Interviewer: The target is a thioredoxin-dependent peroxiredoxin from Tsukamurella: MRIGQQAPDFALPDRTGTVRTLSELRGDGRAAVFFYLTAGLPVCVAEVGRFRDAGEEFDRRGTARIGISMDPLVRTQAFADVMEPGFPLLTDADGAVAARYDVKRGKFAVAPVRRQTFLIDTDGTVLHIVVGELRAVAHVEETLAFLRTLSG

The starting design is a 91-residue minibinder: GKQELIDFLALSIKQMVEMYPLKTNKRTARRLVKSPGRRELILKAFEAMDRGDAEEVYRLLNSLSEEQLELVEADLWTVFMKVYNDARANQ

Co-folded model of the target and the binder:
Amino acid sequence: MRIGQQAPDFALPDRTGTVRTLSELRGDGRAAVFFYLTAGLPVCVAEVGRFRDAGEEFDRRGTARIGISMDPLVRTQAFADVMEPGFPLLTDADGAVAARYDVKRGKFAVAPVRRQTFLIDTDGTVLHIVVGELRAVAHVEETLAFLRTLSG
Amino acid sequence: GKQELIDFLALSIKQMVEMYPLKTNKRTARRLVKSPGRRELILKAFEAMDRGDAEEVYRLLNSLSEEQLELVEADLWTVFMKVYNDARANQ
């Protein structure tokens, strides 16, 4: 996945089982699409919590927040119930969307996906990519820092 | 399965040790984990992971039945959520 490429589309169920798409969720604005390993891991809790807590600023900057994991739907539902994120957590159970975003890990990996966040611009192209496994909230902080460099 | 739960718990312990000071995790576990046996196991697991001894963490977890692992999972969740929420409140 490279900056300037069209972001891969997806159609994935949210906590209610309702299918959500990138274009619908992004609308005329931007989207921060983040991939997380699995519900309940401390890093994932902290990341979702930080995206939740930053909701007012993401909203002011016209940027939808979208979390994606390979968890089964029931696990995503339980996670969303506990976290109350205020944005959709989507289930990519077969990993097809993770594969299209080049974040699906190989057969020797302990975790099913790489932790990456894709900032998608108003024209649907990838504007910025945050990578890193180590710091729980770094993706939110770096995404916001990037958004702040933009006029508007 | 049991092995998937063990892998999840070992990774959770690793992340807690990476995210928060050892003494904070241990103090919180001492306060919140009521079972002396599970408390001792969790404290040992934090110490082992802090020094990079993942093999000892797996040995500790493999010593437990699946039912006992589910209780440890609940204990670790309680400890983590307390440490996490306290850190958020201080920012």
């Amino acid at each position: 996945m490279r900056i300037g490429q069209q972001a891969p589309d997806f159609a994935l169920p949210d906590r209610t089982g309702t299918v959500r798409t990138l274009s619908e969720l992004r609308g005329d604005g931007r989207a921060a699409v983040f991939f997380y390993l699995t519900a309940g891991l401390p890093v994932c809790v902290a990341e979702v919590g930080r995206f939740r807590d930053a909701g007012e600023e993401f909203d002011r900057r016209g940027t939808a927040r979208i979390g994606i994991s390979m968890d089964p739907l029931v696990r995503t539902q339980a996670f969303a119930d506990v976290m109350e994120p205020g944005f959709p957590l989507l289930t990519d159970a077969d990993g097809a969307v993770a594969a299209r975003y080049d974040v699906k890990r190989g057969k020797f990996a302990v975790a099913p996906v790489r932790r990456q966040t894709f900032l998608i611009d108003t024209d649907g192209t990838v504007l910025h990519i945050v990578v890193g496994e180590l710091r729980a909230v770094a993706h939110v902080e770096e995404t916001l820092a990037f958004l702040r460099t933009l006029s508007g | 399965g049991k092995q998937e739960l063990i892998d999840f718990l070992a990774l959770s312990i690793k992340q807690m040790v990476e995210m928060y000071p050892l003494k904070t995790n241990k103090r919180t576990a001492r306060r919140l984990v009521k079972s002396p046996g599970r408390r001792e196991l969790i404290l040992k697991a934090f110490e082992a992971m802090d020094r990079g001894d993942a093999e000892e963490v797996y040995r500790l977890l493999n010593s437990l039945s699946e039912e006992q692992l589910e209780l440890v999972e609940a204990d670790l969740w309680t400890v983590f959520m307390k440490v996490y929420n306290d850190a958020r409140a201080n920012q």

How does it sit?

Designer: Two binder helices meet a largely nonpolar patch. On helix 1, Phe8 lies against the target's Thr38, Gly40 and Leu41, and Leu11 also touches that leucine. The binder's Ser12, Gln15, Met16 and Met19 surround target Pro42, with Gln15 hydrogen-bonding to the backbone of target Val43. On helix 5, Trp77, Phe80 and Tyr84 gather around target Val45, and Arg88 forms a salt bridge with target Asp53. Every structure and binding outcome here is computed, not measured.

Interviewer: What happens when the binder gets Phe8Ala, Tyr84Lys and Arg88Leu?

Designer: Predicted affinity decreases sharply, and no reliable pose emerges. Ala8 lacks the ring that covered the target's Thr38 to Leu41 loop, Lys84 brings charge to where tyrosine met target Val45 and Ala46, and Leu88 cannot form a salt bridge. Any of these could be responsible.

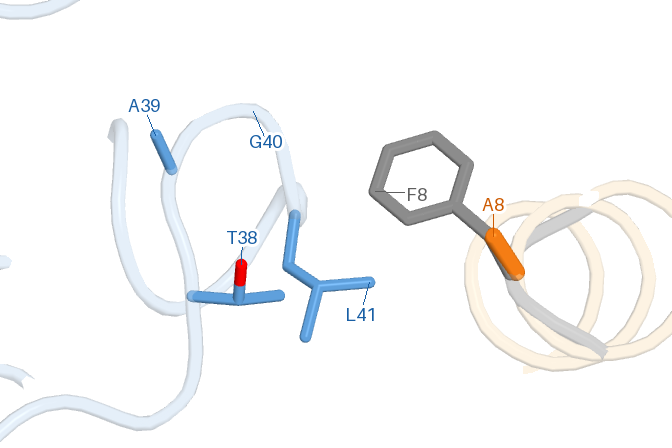
Phe8Ala laid onto the earlier pose near target Thr38 to Leu41, with the old side chain gray, the new one orange and target residues blue. Each close-up shows one of several predicted models, with close polar atoms joined by dashes; the description keeps to bonds found in a majority of the models.

Interviewer: How about Glu47Arg, Glu70Ala and Glu73Lys?

Designer: This mutant is predicted to bind better and becomes the working design. Position 47 is on helix 3 and the others on helix 5, and none has a steady target contact before or after. The binder becomes more positive, which might matter, but contacts don't explain the gain.

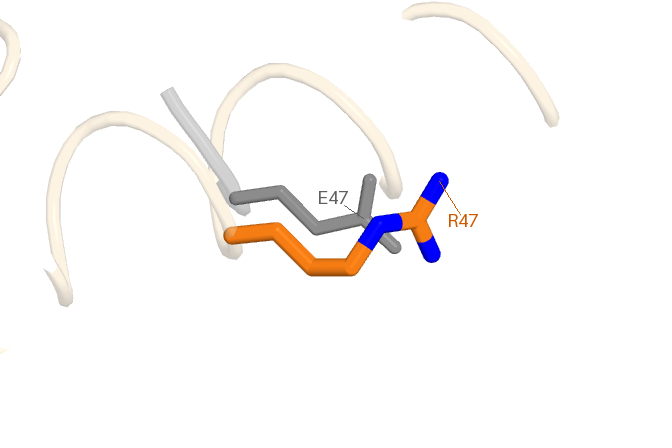
Glu47Arg, with no target residue close enough to draw.

Interviewer: And Ser12Asn, Phe80His and Met81Tyr on top of that?

Designer: The mutant scores far below the working design and cannot be placed with confidence. Binder Ser12 and Phe80 both touched target Pro42, while Met81 only grazed target Val45. Extra bulk at 12 or 81, or a polar ring at 80, may suit this nonpolar surface poorly.

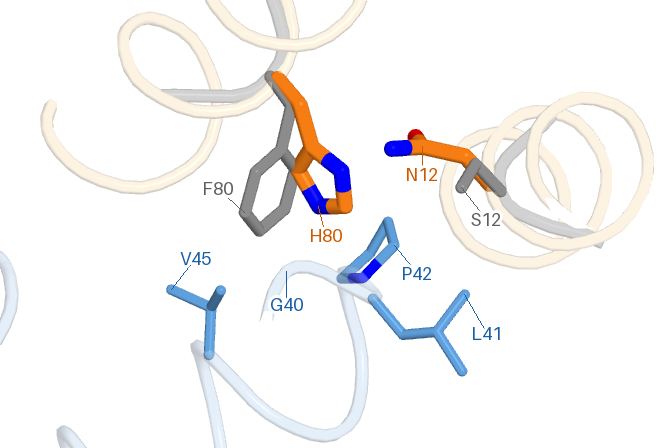
Phe80His and Ser12Asn laid onto the earlier pose, near target Gly40, Leu41, Pro42 and Val45.

Interviewer: What do Ser12Asp and Arg88Glu do?

Designer: They give a much poorer predicted binder, with no dependable pose. Asp12 would put a charge against target Pro42. Glu88 might attract target Arg52, which lies close to the binder's arginine, but would probably repel target Asp53, the former salt-bridge partner.

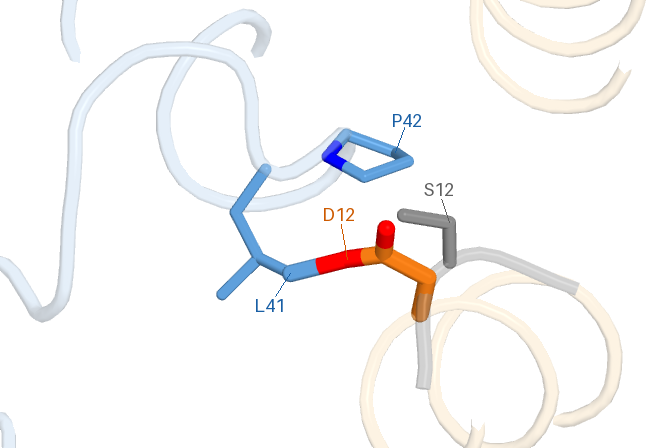
Ser12Asp beside target Leu41 and Pro42.

Interviewer: Suppose the mutations are Phe8Leu, Glu18Asp and Phe80Leu?

Designer: Predicted affinity is about the same, and the working design stays. Leu8 keeps only target Leu41, Leu80 keeps target Pro42 but loses Val45, and Asp18 gives up a marginal touch on target Leu134. Binder Ser12 also loses target Pro42, and binder Tyr84 loses target Ala46.

In exchange, binder Trp77 gains target Phe79 and binder Met81 settles against target Val45, although binder Lys73 nears the like-charged target Arg75. The leucines seem to preserve enough hydrophobic surface for the interface to readjust.

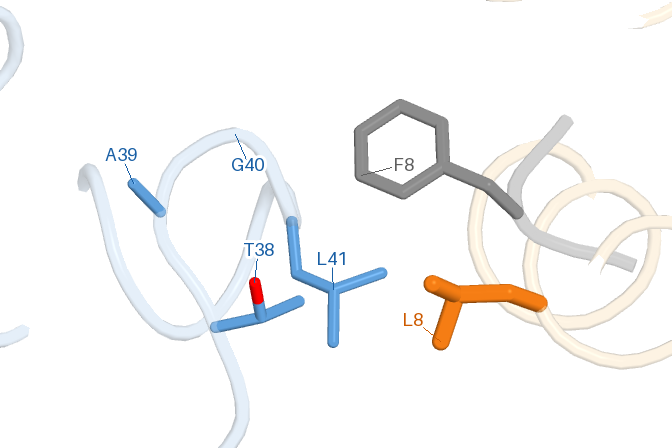
Phe8Leu beside target Thr38, Ala39, Gly40 and Leu41.

Interviewer: What about Phe8Trp with Gln15Asn?

Designer: That pair is predicted to bind worse. Trp8 holds target Gly40 and Leu41 but loses Thr38. The shorter Asn15 still touches target Pro42 and Val43 and keeps the backbone hydrogen bond. The Thr38 contact also disappeared in the Leu8 mutant without a net cost, so the contacts leave this decline unexplained.

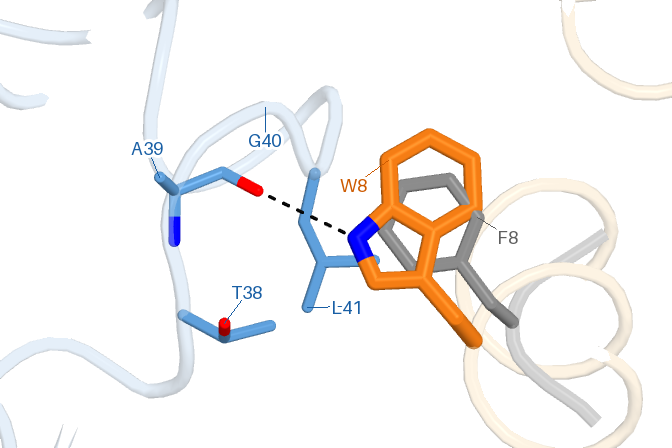
Phe8Trp next to the target loop from Thr38 to Leu41.

Interviewer: How does the design fare with Met19Gln and Tyr84Phe?

Designer: It is far inferior by the score, and its pose is uncertain. Binder Met19 lay against target Pro42 and Val43, where glutamine offers similar length but a polar tip. Phe84 retains the ring that met target Val45 and Ala46, minus the hydroxyl. Both changes look modest, and their effects can't be separated.

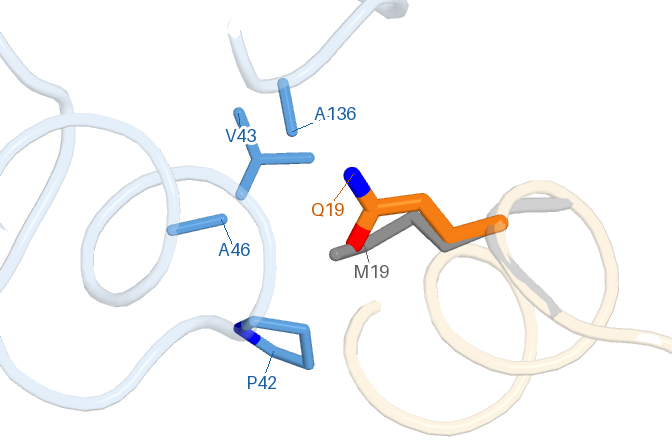
Met19Gln laid onto the earlier pose, near target Pro42, Val43, Ala46 and Ala136.

Interviewer: And with Ala54Ser and Ser63Lys?

Designer: Predicted affinity increases, so both join Glu47Arg, Glu70Ala and Glu73Lys in the working design. They sit on helix 4, where neither old nor new side chains steadily touch the target. Positive charge rises again, but an effect through charge or the binder's fold is only a guess.

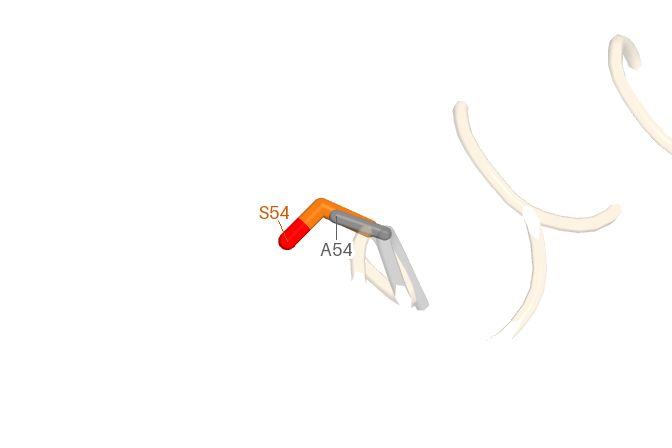
Ala54Ser, with no target residue within drawing range.

Interviewer: Where do Met19Leu and Tyr84Val leave things?

Designer: Far below the new working design by the score, without a trustworthy pose. Both replacements are hydrophobic, but branched and shorter. Leucine may not follow methionine's path over target Pro42 and Val43, and valine may fall short of target Val45 and Ala46.

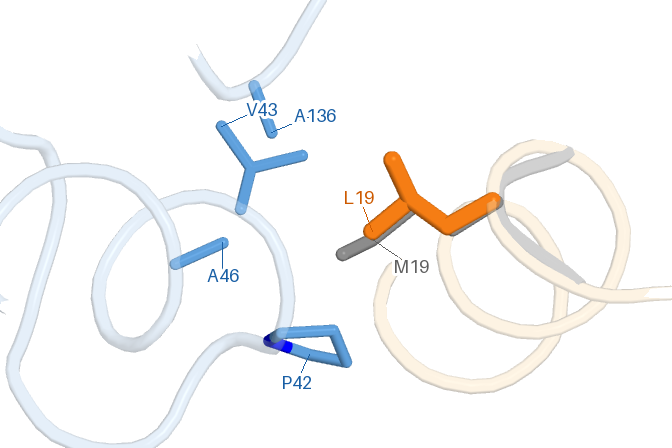
Met19Leu laid onto the earlier pose, with target Pro42, Val43, Ala46 and Ala136.

Interviewer: What comes of Gln15Asn with Phe80Tyr?

Designer: The mutant is predicted to bind much worse and finds no convincing placement. Asn15 kept its hydrogen bond to target Val43 when paired with Trp8, so suspicion leans toward Tyr80, whose hydroxyl could sit badly near target Pro42 and Val45. That would fit the histidine and leucine results there, though no mutant isolates it.

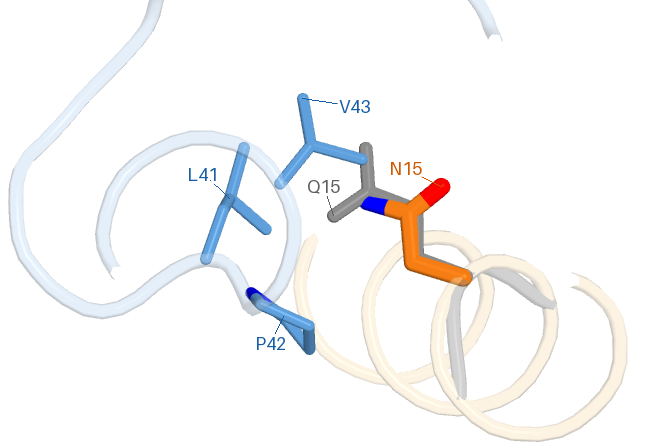
Gln15Asn laid onto the earlier pose, beside target Leu41, Pro42 and Val43.

Interviewer: Consider Leu11Trp, Glu18Arg and Trp77Leu.

Designer: Predicted affinity decreases steeply, leaving the pose unresolved. Binder Trp77 spanned target Gly40, Val45 and Val82, a stretch leucine probably cannot cover. Trp11 may crowd target Leu41, and Arg18 reverses a charge at the rim, near target Leu134.

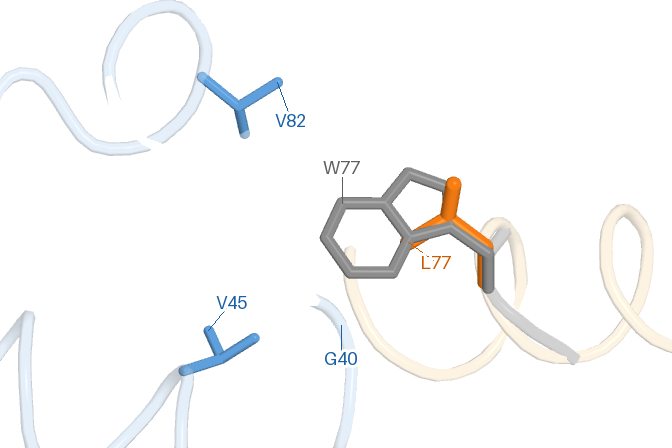
Trp77Leu laid onto the earlier pose, near target Gly40, Val45 and Val82.

Interviewer: What is the result of Asp7Tyr, Leu11Ala and Arg88Tyr?

Designer: A far poorer predicted binder, whose position on the target is unclear. Binder Asp7 had no steady contact to lose. Ala11 probably reaches target Leu41 less well than leucine did, and Tyr88 has no charge to pair with target Asp53.

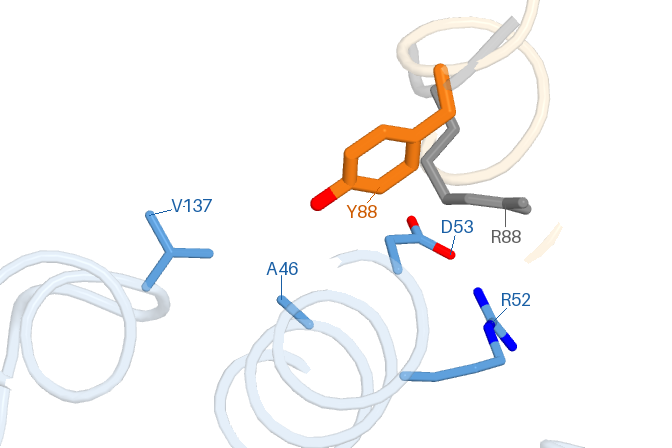
Arg88Tyr laid onto the earlier pose, near target Ala46, Arg52, Asp53 and Val137.

Interviewer: And of Ser12Glu, Glu18Leu and Met19Lys?

Designer: This mutant scores far below the working design, with no credible pose. It puts charges at two binder positions that touched target Pro42, and shielding charges from water is costly. Leu18 could suit target Leu134, which the glutamate only brushed, but any benefit is hidden.

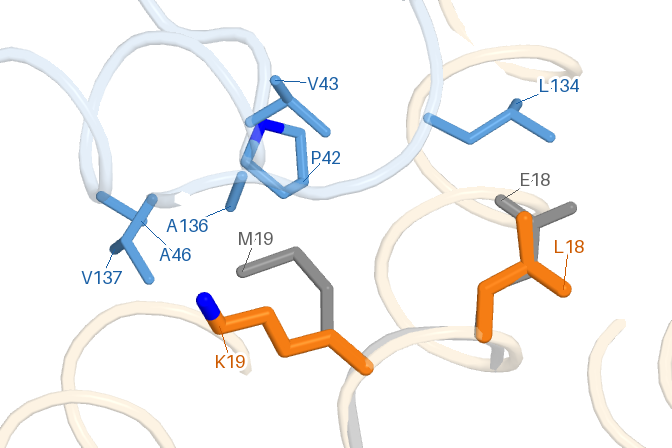
Met19Lys and Glu18Leu laid onto the earlier pose, near target Pro42, Val43, Ala46 and Leu134.

Interviewer: How do Tyr84Asn and Arg88Ile compare?

Designer: They are markedly inferior by the score, and the model cannot settle on a pose. Small, polar Asn84 replaces the ring on target Val45 and Ala46, while nonpolar Ile88 replaces the partner of target Asp53. This end of helix 5 plausibly loses both packing and charge pairing.

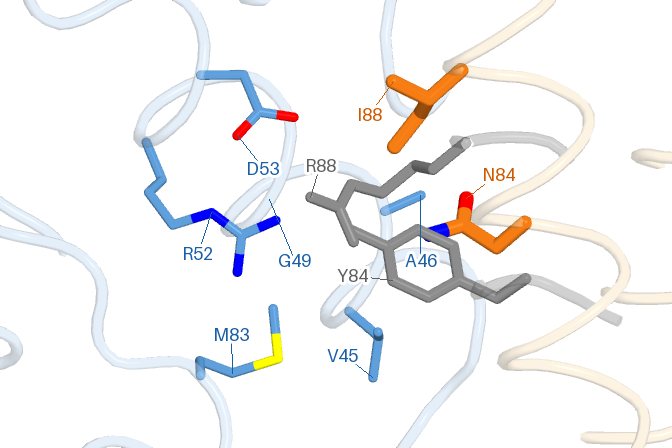
Tyr84Asn and Arg88Ile near target Val45, Ala46, Gly49, Arg52, Asp53 and Met83.

Interviewer: What about Asp7Val, Phe8Val and Met16Leu?

Designer: The combination is predicted to bind far worse and lacks a reliable pose. Val8 may be too short for target Leu41, which phenylalanine, leucine and tryptophan all reached. Leu16 reshapes a side chain that touched target Pro42. Position 7 had no steady contact, but two new valines could also weaken helix 1.

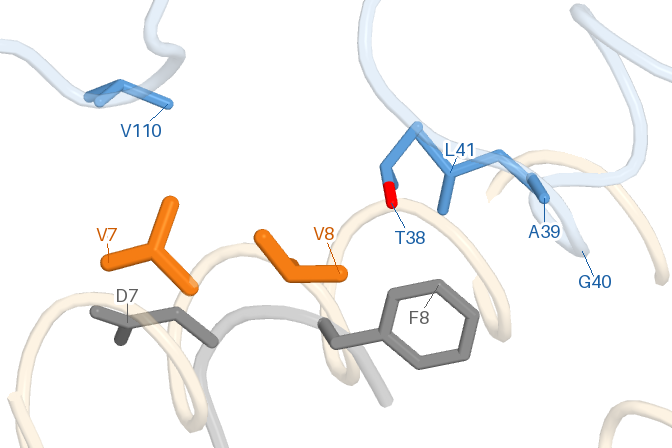
Phe8Val and Asp7Val near target Thr38 to Leu41 and Val110.

Interviewer: And Gln15Tyr together with Tyr84Val?

Designer: Predicted affinity decreases greatly, again with no dependable placement. Tyr15 removes the amide that hydrogen-bonded to target Val43 and adds bulk beside target Pro42. Val84 takes the ring away from target Val45 and Ala46, as it did in another poorly scoring mutant, so either could be the cause.

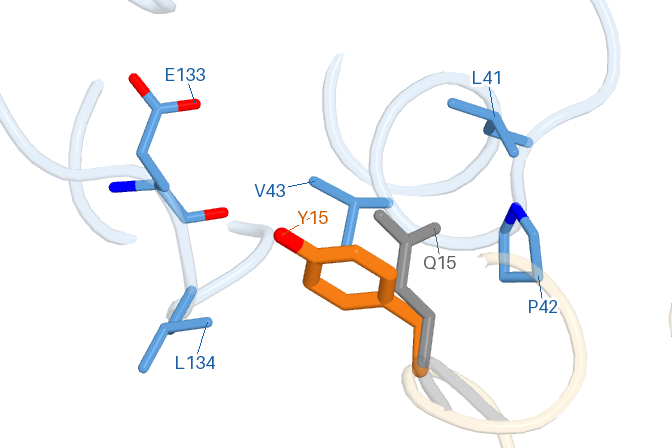
Gln15Tyr laid onto the earlier pose, near target Leu41, Pro42, Val43, Glu133 and Leu134.

Interviewer: Which design comes out best overall?

Designer: The working design with Glu47Arg, Ala54Ser, Ser63Lys, Glu70Ala and Glu73Lys: GKQELIDFLALSIKQMVEMYPLKTNKRTARRLVKSPGRRELILKAFRAMDRGDSEEVYRLLNKLSEEQLALVKADLWTVFMKVYNDARANQ

It is predicted to bind far better than the start, with a confidently modelled interface and the same contacts.

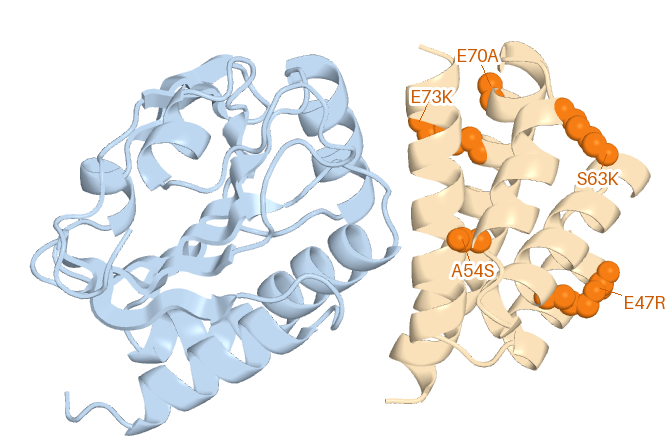
The final complex, with the target pale blue, the binder pale orange and the changed side chains as orange spheres.

Interviewer: So what does this target want from a binder?

Designer: The predictions favor nonpolar cover over the target's Gly40 to Ala46 stretch. On binder helix 1, that means phenylalanine or perhaps leucine at 8, leucine at 11, a small uncharged residue at 12, and flexible methionines at 16 and 19. Gln15 supplies an amide for the target's Val43 backbone. On helix 5, they favor Trp77, phenylalanine or leucine at 80, and Tyr84 around target Val45, with Arg88 facing target Asp53.

They disfavor adding charge or polarity around target Pro42, cutting large side chains down to alanine or valine, and giving up the salt bridge. Since mutations always came in groups, each preference is an inference. The predicted gains came from keeping the interface while making the binder more positive at positions with no steady target contact.